Side-chain changes in a minibinder against a Nudix hydrolase

A phenylalanine stood out in a loop of the target, offering an aromatic ring in a site with many polar and charged side chains. That target was a Nudix hydrolase domain-containing protein from Bacillales, and its partner was a minibinder of 63 residues. Every structure here was predicted, and every shift in binding was computed from those structures rather than measured.

The target: MIHINKNVRTSGAYVMYKNLFVFQVGPTSKGDTLGVVRLGGHKEDEETAVETAKREVREEATIDITILSSPSTYYKQNWNAQSKKIKVKNEINPILIIDSPDETLSIMYMAYSENEPTPSSETNGLLLLSVSDIRLICSKEITLNDYIKQGGIAILKEKMDKELILQPFPQLLFLAEFLKEDPVLLQKFLN

The starting binder: MELTDEQIRDILDRLAHFLRSEGGRERFEDFLKSSKFKTADDFLFGIQNFLFENAFFPGREQR

Predicted structure:
Amino acid sequence: MIHINKNVRTSGAYVMYKNLFVFQVGPTSKGDTLGVVRLGGHKEDEETAVETAKREVREEATIDITILSSPSTYYKQNWNAQSKKIKVKNEINPILIIDSPDETLSIMYMAYSENEPTPSSETNGLLLLSVSDIRLICSKEITLNDYIKQGGIAILKEKMDKELILQPFPQLLFLAEFLKEDPVLLQKFLN
Amino acid sequence: MELTDEQIRDILDRLAHFLRSEGGRERFEDFLKSSKFKTADDFLFGIQNFLFENAFFPGREQR
Repeated sequence: MIHINKNVRTSGAYVMYKNLFVFQVGPTSKGDTLGVVRLGGHKEDEETAVETAKREVREEATIDITILSSPSTYYKQNWNAQSKKIKVKNEINPILIIDSPDETLSIMYMAYSENEPTPSSETNGLLLLSVSDIRLICSKEITLNDYIKQGGIAILKEKMDKELILQPFPQLLFLAEFLKEDPVLLQKFLN
Repeated sequence: MELTDEQIRDILDRLAHFLRSEGGRERFEDFLKSSKFKTADDFLFGIQNFLFENAFFPGREQR
């Protein structure tokens, strides 16, 4: 049994809008790729993990979200470890818990928005990813330009080098694995 | 799970770029103050996670 709110460092959400998943896009610090990064961030003050996720999504994508309790929770000891299902006893159960060597947790919830996301002052841009977009980005090295040319939806606030490769960050890699290996649970979140 | 030599080099290279960015050293020092690493692998996994959480969109924060 894991006490989520006691050890949380970051929290975020896989936000669905019209069956598309909302992710941030922008340059990495090294500048060699464009990161495709979850909505979420660091816990502030006395926030719960749910409050952190909602606040970060509002700050990054300019939307209010409804967080969905997951019937199953996946746990990873670190991003390189194999995931395993665990039981959690919370009012709202996350889909993913990532542990770390400093004994703090990174949390991801499933969520939806009825309103169109837009990048805020805190984000360079958003990608609205279909399931096929997620599979493509996570299996092949494609540029932002390649993604757009094949019909991918991008909402860009900042000018970006569209010839840089999209680098899926670990939360997107997990989503790709989850969509492939647990279609029954995915169906529970789709309407 | 054990990181490959290539993975370790990539982590260290990305850390070096982050440390040269404005405010990067201070943020990394804050991470070090709160961290409890018992092995080299714990240290490397911790840095990897730190970079995933901090080393993108470098123009978002004051430098």

The phenylalanine was the target's F169, and the binder met it with its third helix and the loop that followed. The binder's first helix lay against target K30 and D32. Each variant made one change to the parent, meaning the best design up to that point.

1. R14->W, computed against the parent, was about flat for binding. In the binder's first helix, the arginine had formed a salt bridge with target D32 while lying against the like charge of K30. Tryptophan instead rested on target T28 and F169 and hydrogen-bonded to S29. One set of contacts apparently paid for the other, and the parent kept R14.

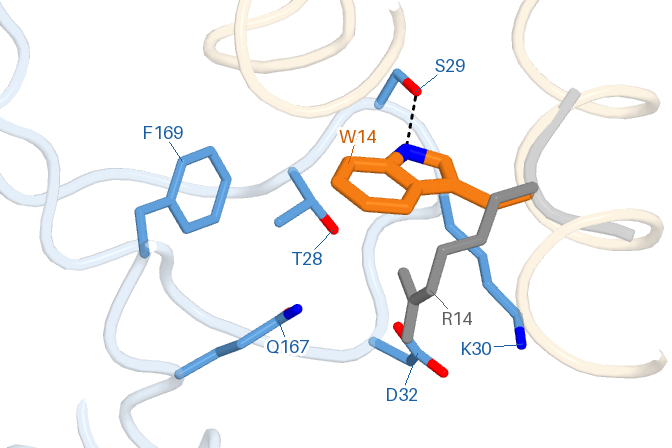
R14->W near target T28, S29, K30, D32 and F169, with the old side chain in gray, the new one in orange and target residues in blue. In every panel, a dashed line is a polar contact in that particular model; the text follows the consensus of the predictions, so the two can differ.

2. What F52->L did, basically, was reduce predicted binding. From the third helix, the binder's phenylalanine had leaned against target F169 and P170. With leucine, the binder could not be placed with confidence. Leucine is hydrophobic too, so this patch probably needed the breadth of a ring, and F52 stayed.

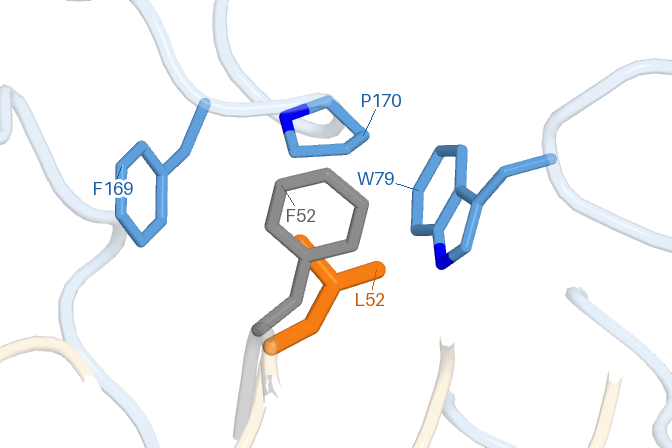
F52->L beside target W79, F169 and P170.

3. N49->Y, applied to this binder, yielded a looser predicted complex. The asparagine, in the third helix, had hydrogen-bonded to target W79, whereas tyrosine lay against W79 and S100. Elsewhere, binder E53 switched its salt bridge from target R9 to R38, and binder F57 lost touch with target V37. The larger ring may have nudged the interface out of position, at a cost the new contacts did not cover.

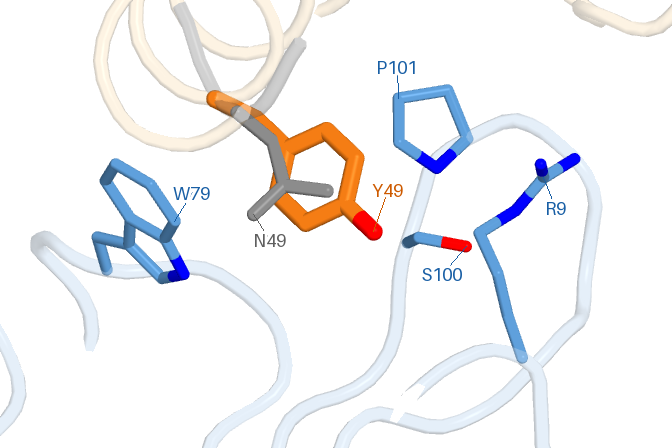
N49->Y among target R9, W79, S100 and P101.

4. The binder with R14->K was expected to bind about as avidly as the parent. Lysine kept the positive charge but left target K30 and D32, and only grazed Q167. The binder's loop backbone, meanwhile, gained hydrogen bonding to target S29. With both tryptophan and lysine tolerated, the bridge to D32 looked dispensable, though neither change was adopted.

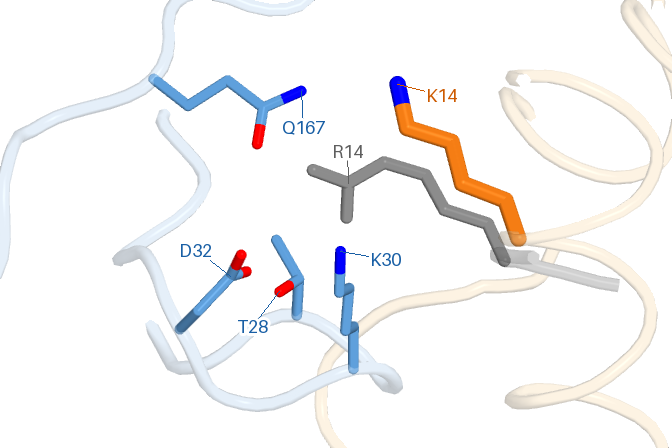
R14->K with target T28, K30, D32 and Q167.

5. For Q48->E, the computed verdict was a loss. The glutamine, in the third helix, had hydrogen-bonded to target N80, and the variant had no reliable docked arrangement. Glutamate has nearly the same shape, but it carries a charge and its side chain cannot donate a hydrogen bond. Either difference could have made it a poorer partner for N80.

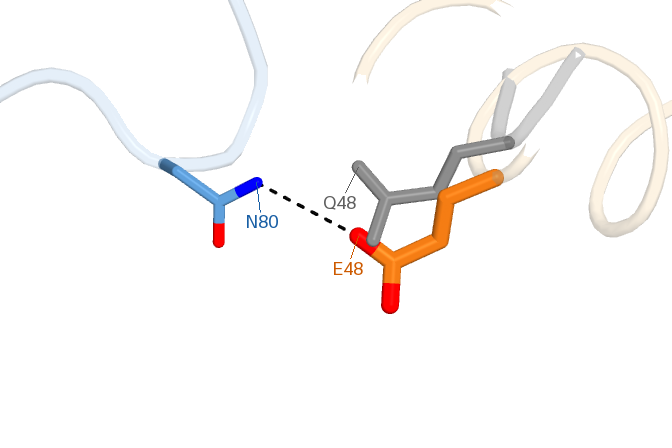
Q48->E next to target N80.

6. L3->S likely disfavored complex formation, by the prediction. Near the binder's amino terminus, the leucine had only brushed target N80, and serine made no lasting contact. So little contact hardly explained the loss. Perhaps the leucine helped hold the binder's own structure together.

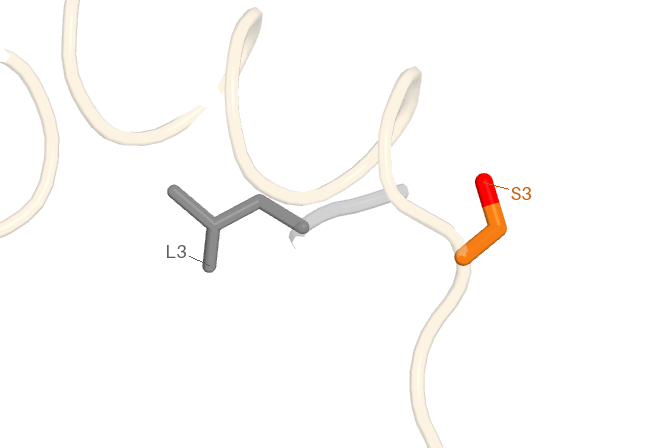
L3->S, with the old binder laid onto the new pose and no target residue near enough to draw.

7. E53->Y, computed against the parent, was strongly negative for binding. This third-helix glutamate had formed a salt bridge with target R9, touched T10 and hydrogen-bonded to S106. With tyrosine, no trustworthy placement emerged. A bulky, neutral ring was presumably a poor substitute for a carboxylate in this polar, positively charged corner.

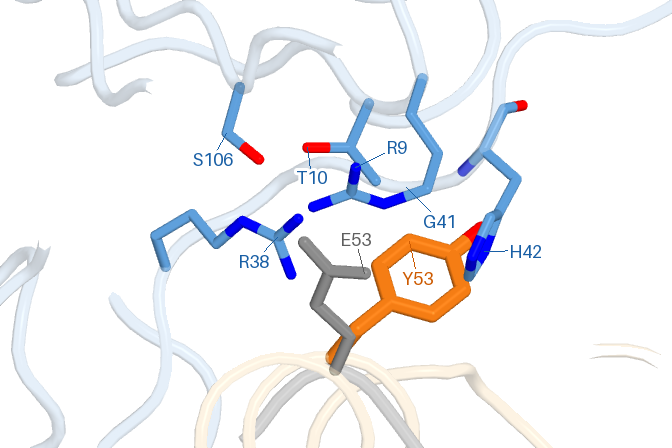
E53->Y, with the variant laid onto the earlier design's pose, among target R9, T10, R38, H42 and S106.

8. What A55->T did was weaken modelled binding. The alanine sat in the loop after the third helix, its backbone hydrogen-bonded to the backbone of target S29. Threonine left the binder's position uncertain. Because it branches right beside the main chain, it may have disturbed the loop shape that this bond required.

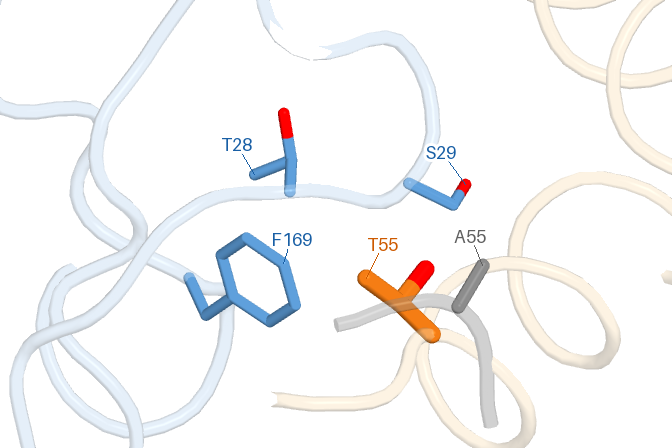
A55->T beside target T28, S29 and F169.

9. D13->Y yielded what was predicted to be a looser binder. From the first helix, the aspartate had formed a salt bridge with target K30. Tyrosine removed the charge, and the complex could no longer be modelled with assurance. That pairing plausibly helped to position the helix. The starting design remained the parent.

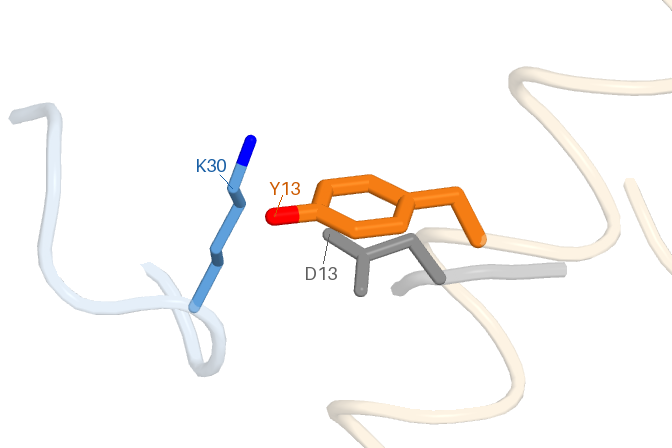
D13->Y next to target K30.

10. The binder with D10->E was expected to bind more avidly than the parent. Neither acid, at this spot in the first helix, made a persistent contact with the target. Farther away, the backbones of binder A55 and F56 gained hydrogen bonds to target S29. Glutamate generally suits a helix better than aspartate, so the benefit may have been indirect, but local contacts did not explain it. E10 was carried forward in the new parent.

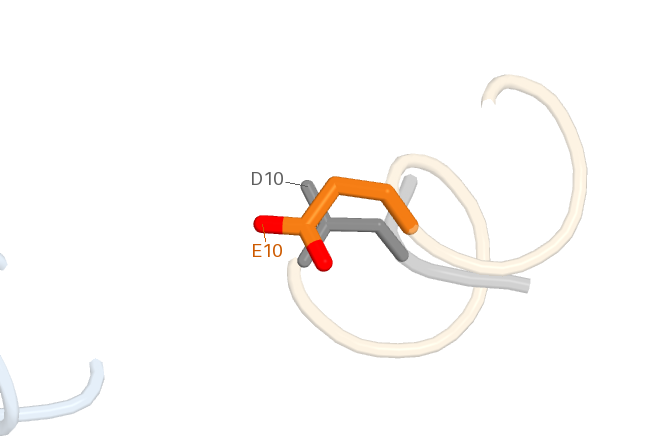
D10->E, with no target residue close enough to be drawn.

11. For E53->D, the computed verdict was roughly neutral. Glutamate had paired with target R9 and hydrogen-bonded to S106, while the shorter aspartate formed salt bridges with R9 and R38. Binder F45 also reached target P101, and binder N49 lost its bond to target W79. Set beside the tyrosine result, this suggested that charge mattered more here than exact length. The parent kept E53.

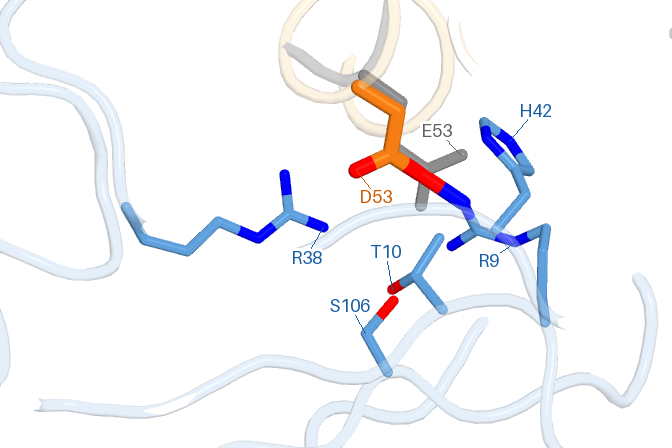
E53->D among target R9, T10, R38, H42 and S106.

12. A55->P likely favored complex formation, according to the model. Proline preserved the backbone bond to target S29 and added nonpolar contact with V37 and F169. Binder F45 gained contact with target P101, and binder F52 with target W79, while binder E53 moved its hydrogen bond from target S106 to H42. Binder F37 and N49 let go of target P101 and W79, respectively. Unlike threonine, proline may have fixed the loop in a suitable shape while filling a hydrophobic space. The new parent carried both E10 and P55.

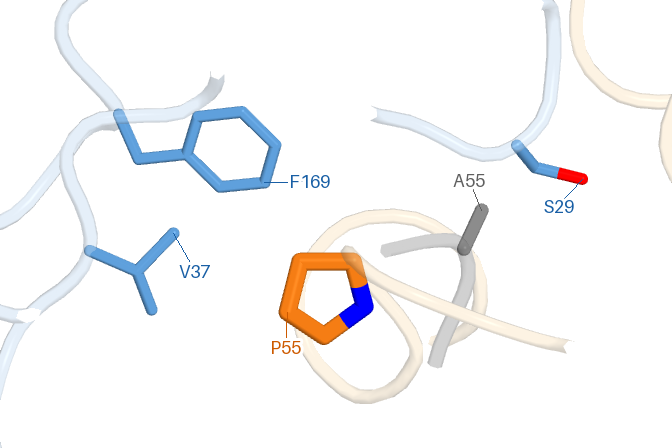
A55->P beside target S29, V37 and F169.

13. F56->D, computed against this parent, was sharply negative for binding. The binder's loop now sat differently than at the start, with F56 covering target Q24, V25, G26, G35 and V37, much of which binder F57 had once covered. Aspartate gave no dependable pose. Glycines leave a strand's surface open for a flat ring, and a small, charged group was probably ill suited to lying there.

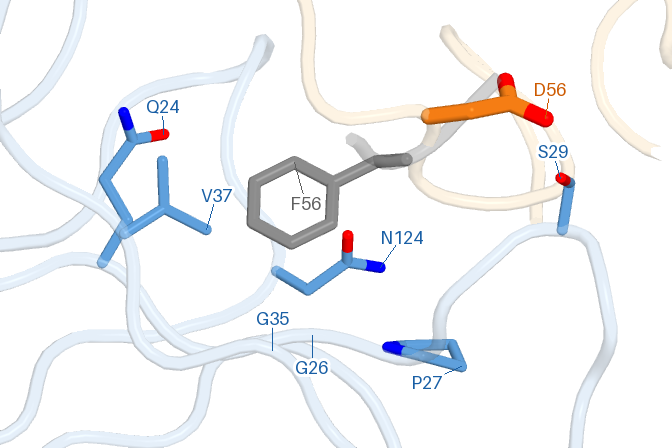
F56->D near target Q24, G26, G35 and V37.

14. What F57->I did, in essence, was lower predicted binding. In the parent, this loop residue had hydrogen-bonded through its backbone to target S29. Isoleucine held no stable contact, and binder F56 and R60 lost their contacts with target G35 and N124, respectively. Since the original bond came from the backbone, the branched side chain may have acted by reshaping the loop.

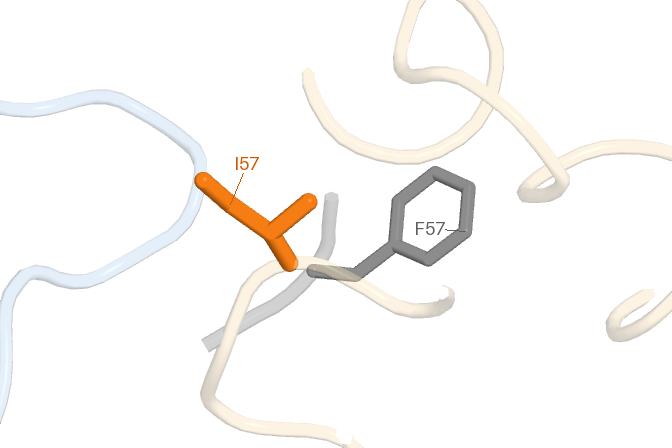
F57->I, with no target residue within drawing range.

15. R60->K, applied to this binder, yielded a design predicted to be about equivalent to the parent. Near the binder's carboxyl end, arginine had hydrogen-bonded to the backbone of target S121 and E122, touched E122 and N124, and formed a salt bridge with E158. Lysine retained the S121 bond and the E158 bridge. A long, positive side chain seemed sufficient, and R60 stayed.

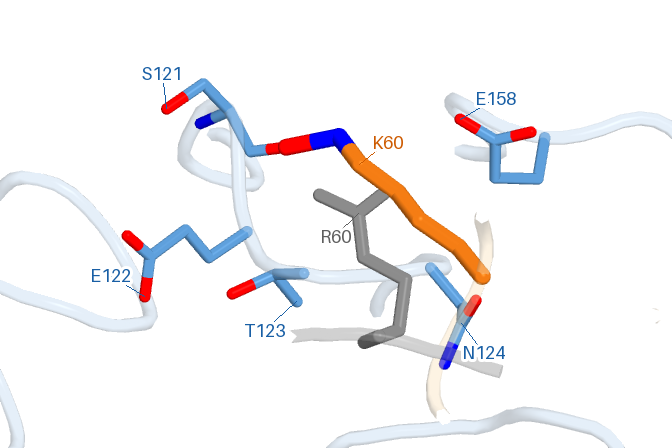
R60->K among target S121, E122, N124 and E158.

16. The binder with F56->M was expected to bind far less avidly than the parent. Methionine left the strand surface that the ring had covered and touched target S29 instead. Binder F57 moved onto target V25 and G26, giving up its bond to S29, and binder E53 lost target H42. Taken with the aspartate result, this suggested that the surface called for a flat ring, and that hydrophobicity alone was not enough.

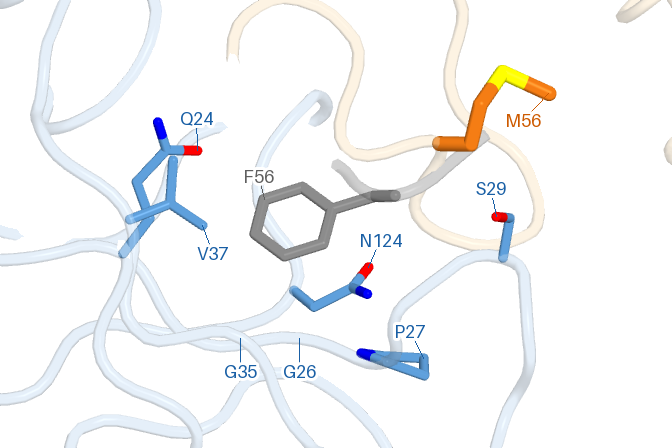
F56->M near target Q24, G26, S29, G35 and V37.

The best design overall was variant 12, which carried D10->E and A55->P. It was predicted to bind far better than the starting design, and its interface was modelled with confidence.

The final binder: MELTDEQIREILDRLAHFLRSEGGRERFEDFLKSSKFKTADDFLFGIQNFLFENPFFPGREQR

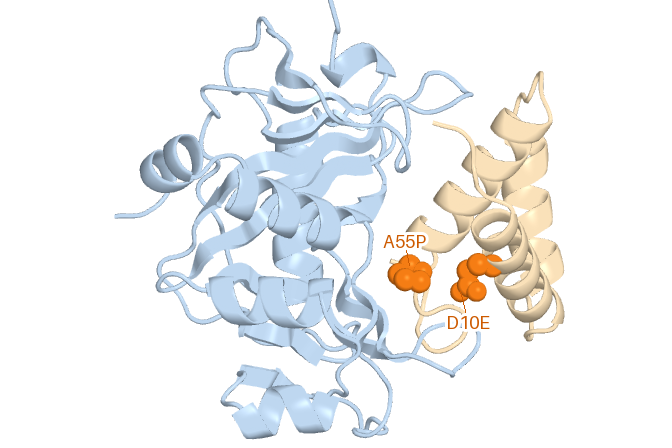
The whole final complex, with the target in pale blue, the binder in pale orange and the side chains that differ from the start as orange spheres.

So what did this target want from a binder? The predictions favored a nonpolar center, with binder F52 against target W79, F169 and P170, and binder F56 across the strands around target G26 and V37. Between those rings they favored proline at binder position 55, and just beyond them phenylalanine at 57, each bonded through its backbone to target S29.

Around that center, they favored matched polar groups on the binder: an acid of either length at 53 for target R9, aspartate at 13 for target K30, arginine or lysine at 60 for target E158, and glutamine at 48 for target N80. Binder position 14 tolerated quite different side chains. With little or no target contact, glutamate was still preferred to aspartate at 10, and leucine to serine at 3.

The things to avoid, on these predictions, were trading the binder's rings at 52, 56 and 57 for nonaromatic side chains, putting tyrosine at 13, 49 or 53, placing an acid at 48, and introducing threonine at 55. The largest predicted penalties came from removing the ring at 56 and from replacing the acid at 53 with a bulky, neutral side chain.